Q: A tyrosine on a target loop lies against several binder side chains in this complex. The target is a PemK/MazF family toxin from Burkholderia, and the binder is a nanobody, numbered sequentially along its chain.

Target: MTMINWWESVARGDIVWCWFPNVPSMDRPAKPRPAFVMKVYPPVNDYSGNRVMVAYGTSKTTMRYPWDVIISPYVWVDTGLATVTRFDFTQRVAMPFTDQWFAVPDWNSRATTPILGRAPIDDPAFAADLTRAIGAGSAKMKADDAAAAAKAASSGSS

Starting nanobody: QVQLQESGGGLVQPGGSLRLSCAASGSISDILGMGWYRQAPGKQREPVAISNLRGSTRYAEPVKGRFTISRDNAQNKVYLQMNSLKPEDTAVYYCWLAEAGSPEPSWGQGTQVTVSS

Predicted structure:
């Protein structure tokens, strides 16, 4: 069943090369992008692999929200990022850690897994920023869900 | 638009010391960090010393214990004190500044450090 060993090595704080889908349609995008591994869900049986919760990464860094973490590969040299990247913790998706949704970076001939590198989650200042961003992201998502529910209720349907 | 001006490079004997300086000017958004890279002849540009916004420092293994990065936040300057210099430290040293509003860092033009036995 499992053909790929790289999904067995993934951990929280890894930065991965990801076909980050549009939610809820789950349409596969035209190109991969960096994503931040927030959580790893272990296999539920011998025939399945890890699932990962990942947050969206973008090189568009002029926007700065409380739910963002901005990482420079020049400040944090082990991340594998090519450029300053903004991770948006309001855009999260859980997916199997397989070649359906992840890619080995083709610009690195030595790469054998989708893992680009590792964020500095053990650094106290980074950990504080990450905690703020995840908390703010969760709050924003909850507020958006409440607003959507209120809008649906006001339409007179239920 | 950030401009970086390096100074302090030169020729020094093994065991000697140099202090590099870098001043940042222009329109600077939120600074994520400043630091130094170096490039020796025939080699890739490599990190040397990094100072992040919050003052944490990191050093490349070959320079740990010999080099010290420091900052003057009021003047947006970064310094590299280089002690116990070795011929292997010969390189062009580049100051850089990473800011949140730009996907790429700003780079200085570089300053030559030559350690000659």
């Amino acid at each position: 069943m499992t053909m790929i060993n790289w999904w067995e090595s993934v951990a929280r704080g890894d930065i991965v090369w990801c076909w980050f889908p549009n939610v809820p349609s789950m349409d596969r995008p035209a190109k991969p992008r960096p994503a931040f591994v927030m959580k790893v869900y272990p296999p539920v049986n011998d025939y399945s692999g890890n699932r990962v919760m990942v947050a969206y990464g973008t090189s568009k860094t002029t926007m700065r929200y409380p739910w963002d973490v901005i990482i420079s590969p020049y400040v944090w040299v082990d991340t594998g990022l090519a450029t300053v990247t903004r991770f948006d913790f309001t855009q999260r998706v859980a997916m199997p850690f397989t070649d359906q949704w992840f890619a080995v970076p083709d610009w690195n001939s030595r790469a054998t897994t989708p893992i680009l590198g590792r964020a500095p989650i053990d650094d106290p200042a980074f950990a504080a920023d990450l905690t703020r961003a995840i908390g703010a992201g969760s709050a924003k998502m909850k507020a958006d869900d409440a607003a959507a529910a209120a809008k649906a209720a006001s339409s007179g349907s239920s | 638009q950030v401009q970086l001006q390096e100074s302090g490079g030169g020729l020094v004997q093994p065991g000697g010391s140099l202090r590099l300086s870098c001043a940042a000017s222009g329109s600077i958004s939120d600074i994520l960090g400043m630091g130094w890279y170096r490039q020796a002849p025939g080699k890739q540009r490599e990190p040397v010393a990094i100072s992040n916004l919050r003052g944490s420092t990191r050093y490349a293994e070959p320079v740990k214990g010999r080099f010290t990065i420091s900052r003057d936040n009021a003047q947006n300057k970064v310094y590299l004190q280089m002690n116990s210099l070795k011929p292997e430290d010969t390189a062009v040293y580049y100051c850089w500044l990473a800011e949140a509003g730009s996907p790429e860092p700003s780079w200085g033009q570089g300053t030559q450090v030559t350690v000659s036995s």

What kind of evidence is there?

A: Every structure and binding effect here is computed rather than measured. That tyrosine is Tyr74, contacted by the binder's Tyr37, Trp96, Pro105 and Trp107. Each step makes substitutions in the current lead, initially the starting nanobody, and is compared with it.

Q: The binder's CDR2 Arg54 touches target Ala125 and forms a salt bridge with Asp129, while its CDR3 Pro105 rests on Tyr74. Can an R54N, P105V variant out-bind the start?

A: No, it is predicted to fall short. No reliable pose emerges. Losing the salt bridge or proline's rigidity could be responsible.

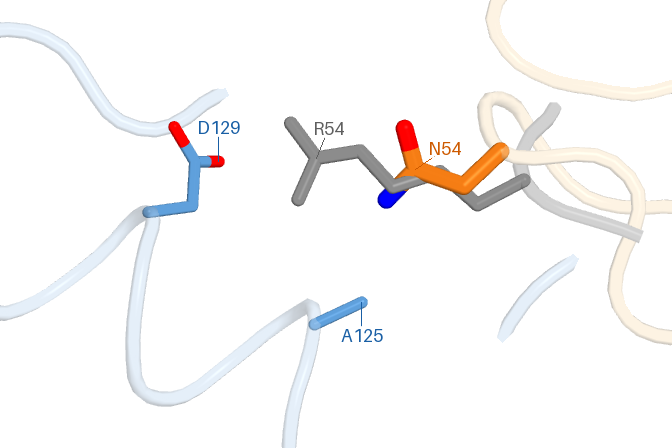
R54N near Ala125 and Asp129, with the old side chain gray, the new one orange and target residues blue. Dashes in these pictures mark polar contacts in a single prediction; the description keeps to bonds found in a majority of the models.

Q: CDR1 Leu32 lies against target Ile70 and Val84, and CDR2 Ile50 against Val75. Is it true that L32M with I50L would impair recognition?

A: True, predicted recognition is badly impaired, and the binder's placement becomes uncertain. Both substitutions stay hydrophobic, so shape probably matters at one or both positions.

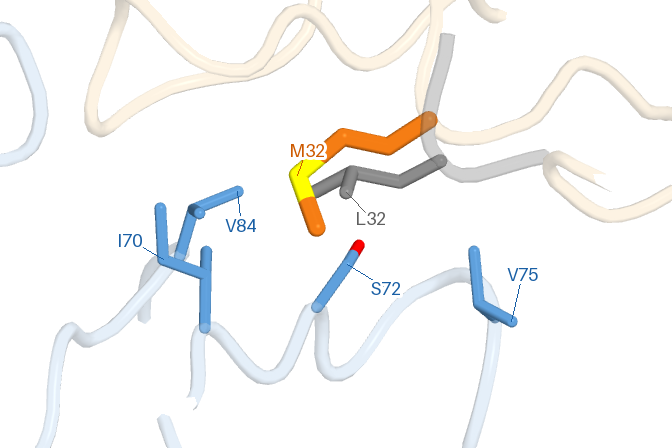
L32M beside target Ile70, Ser72, Val75 and Val84.

Q: CDR3 Ala100 touches target Arg64, and its backbone hydrogen-bonds to Thr61. Does A100W, with L32Y and P105L at the contacts just described, render the binder less effective?

A: Yes, far less effective in the prediction, with no dependable pose. Three larger side chains may crowd the interface.

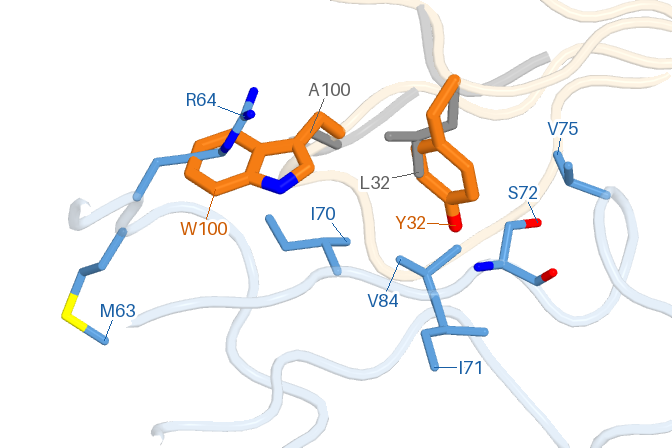
A100W and L32Y overlaid on the earlier pose, near target Arg64, Ile70 and Val84.

Q: Characterise the effect of A100L alone, at that same contact with Thr61 and Arg64.

A: Neutral: predicted binding is essentially unaltered, so it is not kept. Leucine touches target Thr61, Arg64 and Ile70, and the binder's Gly101 takes over the backbone hydrogen bond. There seems to be room, but little reward for filling it.

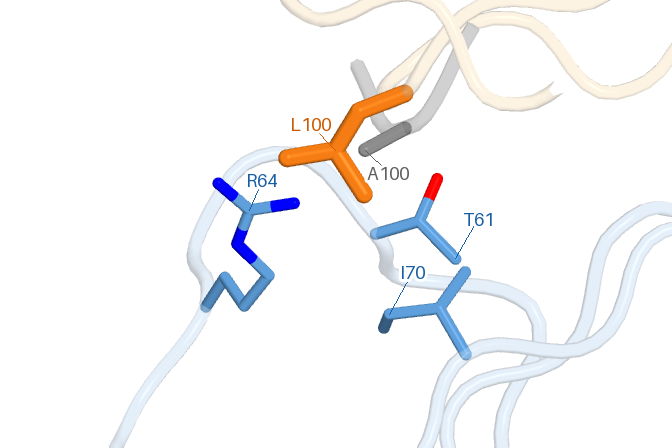
A100L among target Thr61, Arg64 and Ile70.

Q: Say what P105Y does, replacing only the proline against target Tyr74.

A: It greatly loosens the modelled interaction and leaves the pose unresolved. Proline's compact ring probably fits Tyr74 while holding CDR3 in shape, and tyrosine is no stand-in.

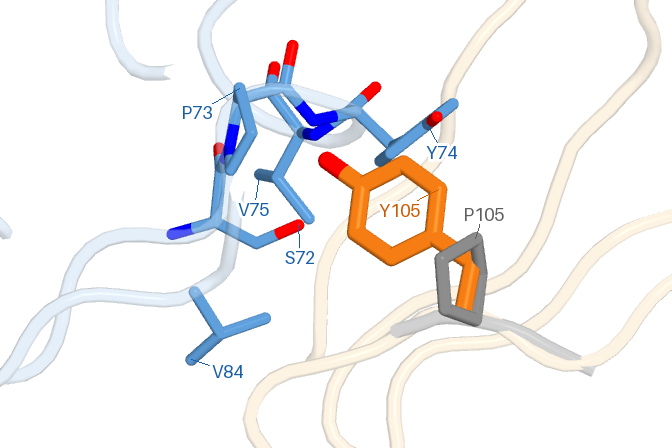
P105Y overlaid on the earlier pose, near target Pro73, Tyr74 and Val75.

Q: Ile50 meets target Val75. CDR2 Arg58 hydrogen-bonds to that valine's backbone and touches Trp76, and CDR3 Glu104 grazes Thr83. Do I50Y, R58V and E104T make the binder stick better?

A: No, they make predicted binding worse, without a trustworthy pose. Valine cannot supply arginine's hydrogen bond and tyrosine may be too large, though neither effect is isolated.

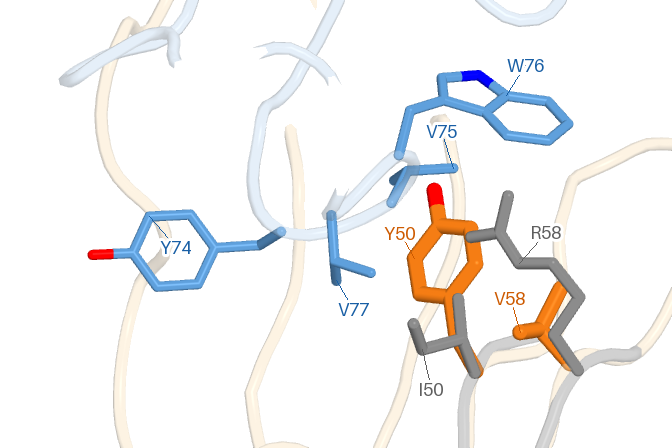
I50Y and R58V overlaid on the earlier pose, along target Tyr74 to Val77.

Q: CDR1 Gly33 only brushes target Val75. Can G33V, with A100H beside Arg64 and P105W beside Tyr74, out-bind the current lead?

A: No, it is expected to fall far short, and its position is unclear. Another aromatic replacing Pro105 might alone explain that.

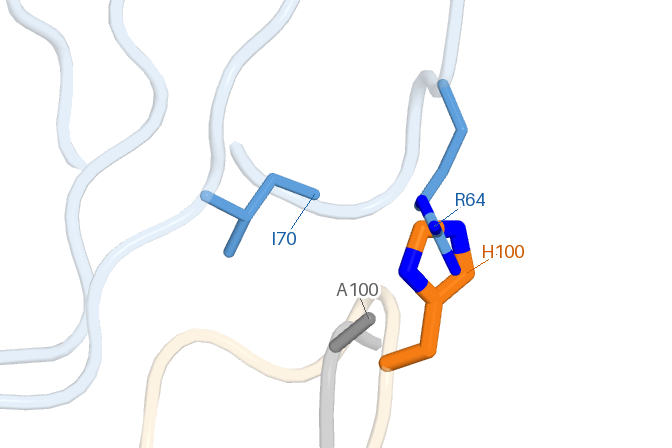
A100H overlaid on the earlier pose, near target Arg64 and Ile70.

Q: CDR3 Ser102 lightly touches target Thr61 and Val84. Would S102D, with A100M at Arg64 and P105E at Tyr74, impair recognition?

A: Yes, severely, by the prediction. No convincing pose appears. Losing the proline is again suspect, as is putting acids near nonpolar surfaces.

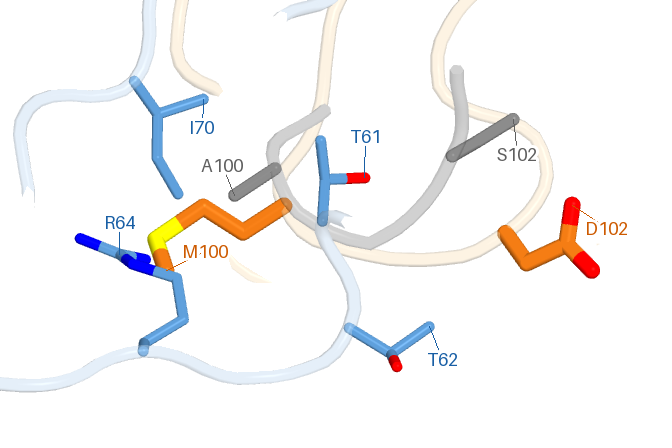
A100M and S102D overlaid on the earlier pose, near target Thr61, Thr62, Arg64 and Ile70.

Q: CDR1 Asp30 forms a salt bridge with target Arg64, as Arg54 does with Asp129. Do D30S and R54Y render the binder less effective?

A: No, it is modelled as about equally effective, and the current lead stands. Tyr54 lies against target Trp76, Ala125, Phe126 and Asp129, hydrogen-bonding to the last, while Ser30 scarcely reaches Arg64. Better packing may offset the lost charge pairs.

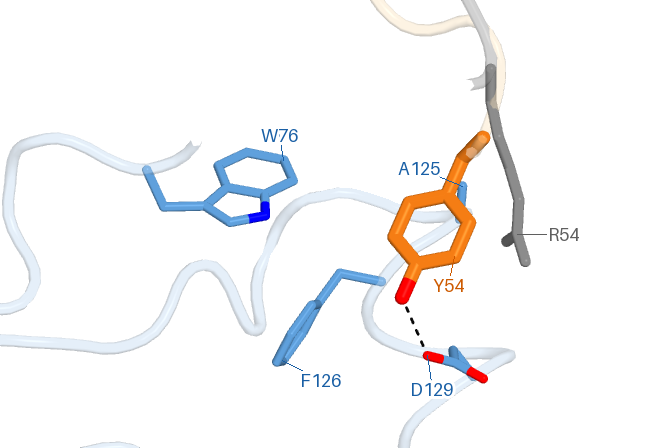
R54Y against target Trp76, Ala125, Phe126 and Asp129.

Q: Characterise L32E with R58S, replacing the leucine on target Ile70 and Val84 and the arginine on Val75 and Trp76.

A: Unfavourable: predicted binding suffers, and the pose is in doubt. Burying a charge among hydrophobic residues is likely costly, and serine probably cannot reach arginine's partners.

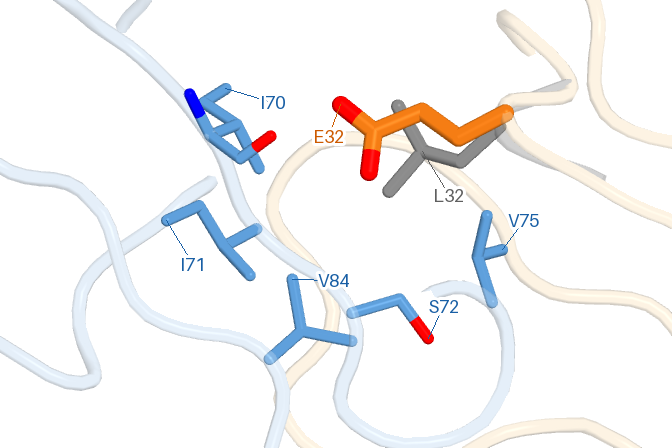
L32E overlaid on the earlier pose, near target Ile70, Ser72 and Val84.

Q: CDR3 Pro103 shares a backbone hydrogen bond with target Val84. Say what P103H does together with R54Y, which replaces the bridge to Asp129.

A: The pair tightens the predicted interaction and becomes the current lead. Tyr54 again covers Trp76 and the helix bearing Ala125, Phe126 and Asp129, while the His103 backbone bonds to target Thr83. Tyrosine's ring and hydroxyl plausibly suit this mixed patch, now with Asp30 intact, but histidine may also contribute.

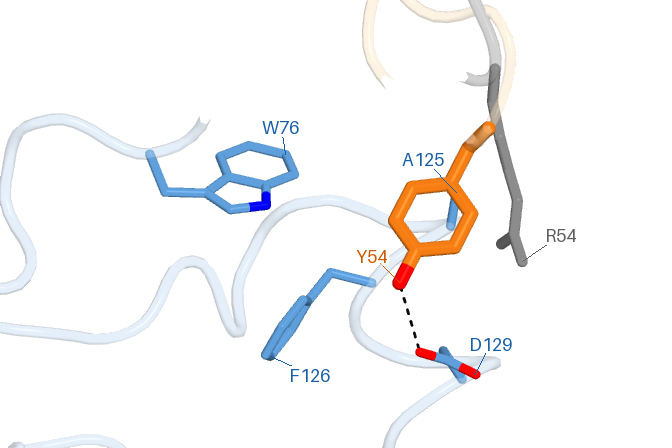
R54Y with target Trp76, Ala125, Phe126 and Asp129.

Q: CDR2 Leu53 has no consistent target contact. Does L53E make the binder stick better?

A: Yes, predicted binding improves greatly, and this becomes the current lead. Glu53 joins Asp30 in forming a salt bridge with target Arg64. That pairing likely explains the gain, even though the binder's Glu104 loses a hydrogen bond to Tyr74.

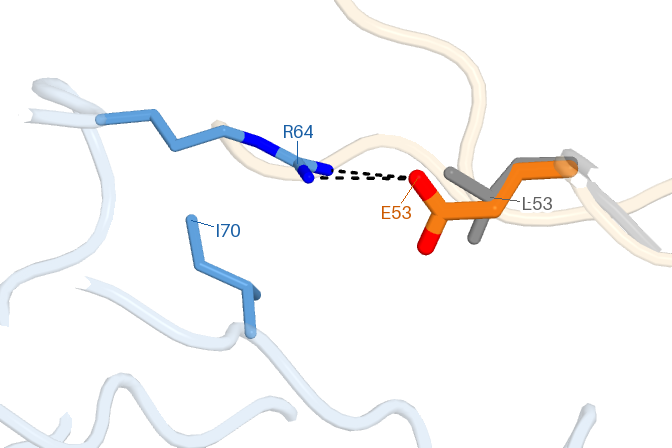
L53E near target Arg64 and Ile70.

Q: CDR3 Gly101 skims target Thr61 and Thr62. Can G101L out-bind the current lead?

A: No, it ties in the prediction and is not kept. Leucine covers Thr61, Thr62 and Met63, but the binder's Glu53 now sits near target Asp129. Repulsion might cancel the added packing.

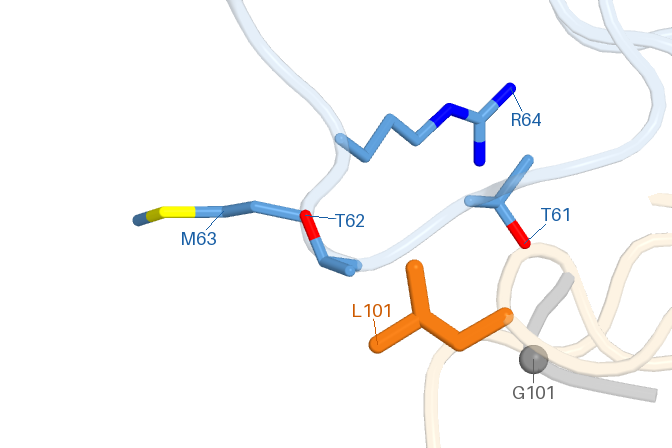
G101L beside target Thr61 to Arg64.

Q: Asp30 pairs with target Arg64, CDR2 Asn52 touches Trp76, and Ala100 now meets Ile70 as well as bonding to Thr61. Would D30E, N52L and A100Q impair recognition?

A: Yes, predicted recognition drops sharply, with no settled pose. Glutamate keeps the charge, so its extra length or either other substitution could be responsible.

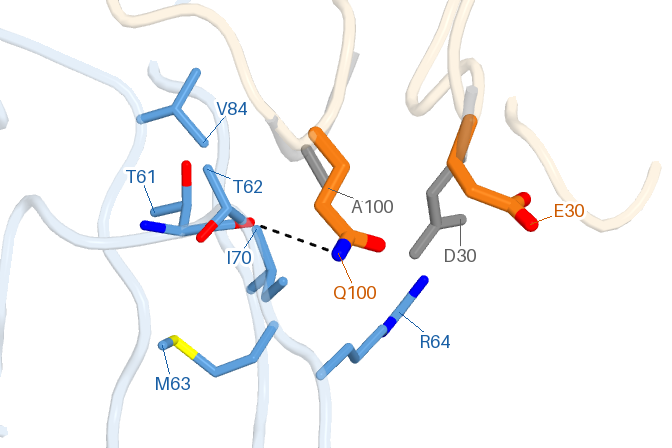
A100Q and D30E near target Thr61, Arg64, Ile70 and Val84.

Q: Gly101 and Ser102 only graze the target around Thr61, while His103 hydrogen-bonds to Ser59 and Thr83. Do G101L, S102R and H103P render the binder less effective?

A: No, it is predicted to be more effective and becomes the current lead. Leu101 covers target Thr61 to Met63, Pro103 regains its backbone bond with Val84, and Arg102 just brushes that valine. Since G101L alone ties, the gain seems to need one or both companions. Proline may steady the loop.

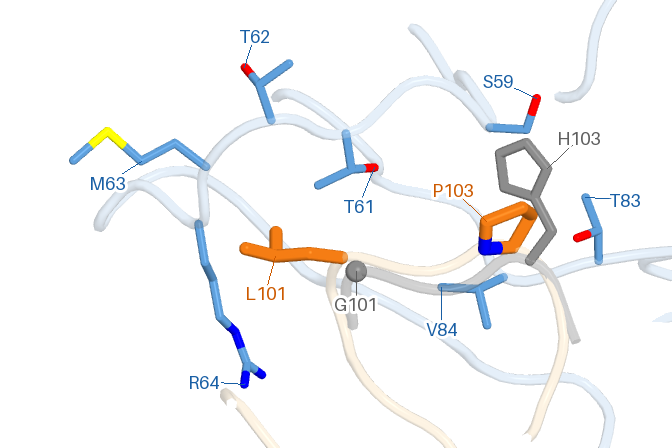
H103P and G101L near target Ser59, Thr61 to Arg64, Thr83 and Val84.

Q: Ile50 rests on target Val75, Tyr54 spans Trp76 and the helix, and Leu101 covers Thr61 to Met63. Characterise I50W, Y54L and L101Y together.

A: Strongly unfavourable: predicted binding suffers. Trp50 touches Val75 and Val77 and hydrogen-bonds to the Val75 backbone, and the binder's Arg58 gains a bridge to target Asp123. However, Leu54 retains only Ala125 and Tyr101 loses Thr61. Those losses may outweigh the gains.

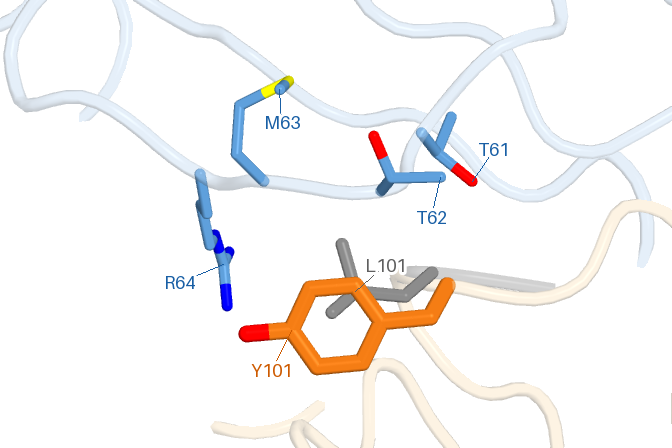
L101Y beside target Thr61 to Arg64.

Q: Which design is best overall?

A: The one carrying L53E, R54Y, G101L and S102R, with Pro103 restored. It is predicted to bind far better than the start, through a confidently modelled interface.

Final nanobody: QVQLQESGGGLVQPGGSLRLSCAASGSISDILGMGWYRQAPGKQREPVAISNEYGSTRYAEPVKGRFTISRDNAQNKVYLQMNSLKPEDTAVYYCWLAEALRPEPSWGQGTQVTVSS

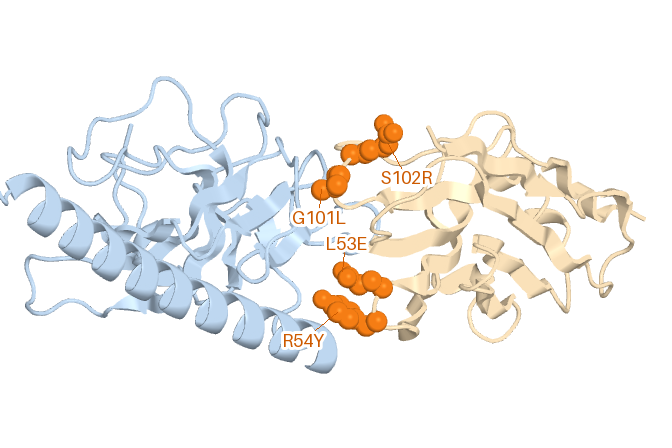
The final complex, with the target pale blue, the binder pale orange and side chains differing from the start as orange spheres.

Q: What does this target want from a binder?

A: The predictions favour acids at binder positions 30 and 53 around target Arg64, with Glu53 the clearest single gain. They favour tyrosine at 54, for packing on Trp76 and the helix and bonding to Asp129. Target Tyr74 is covered by the binder's Tyr37, Trp96, Trp107 and compact Pro105. Leu32 and Ile50 supply branched hydrophobic contacts to Ile70, Val84 and Val75, while Arg58 ends up paired with target Asp78. In CDR3, Leu101, Arg102 and Pro103 are favoured as a set.

The predictions argue against replacing Pro105, since every such variant loses ground. The same holds for Leu32, Ile50 and Arg58, though those change only in combinations. Extra bulk alone, as with leucine at 100 or 101, brings no predicted gain.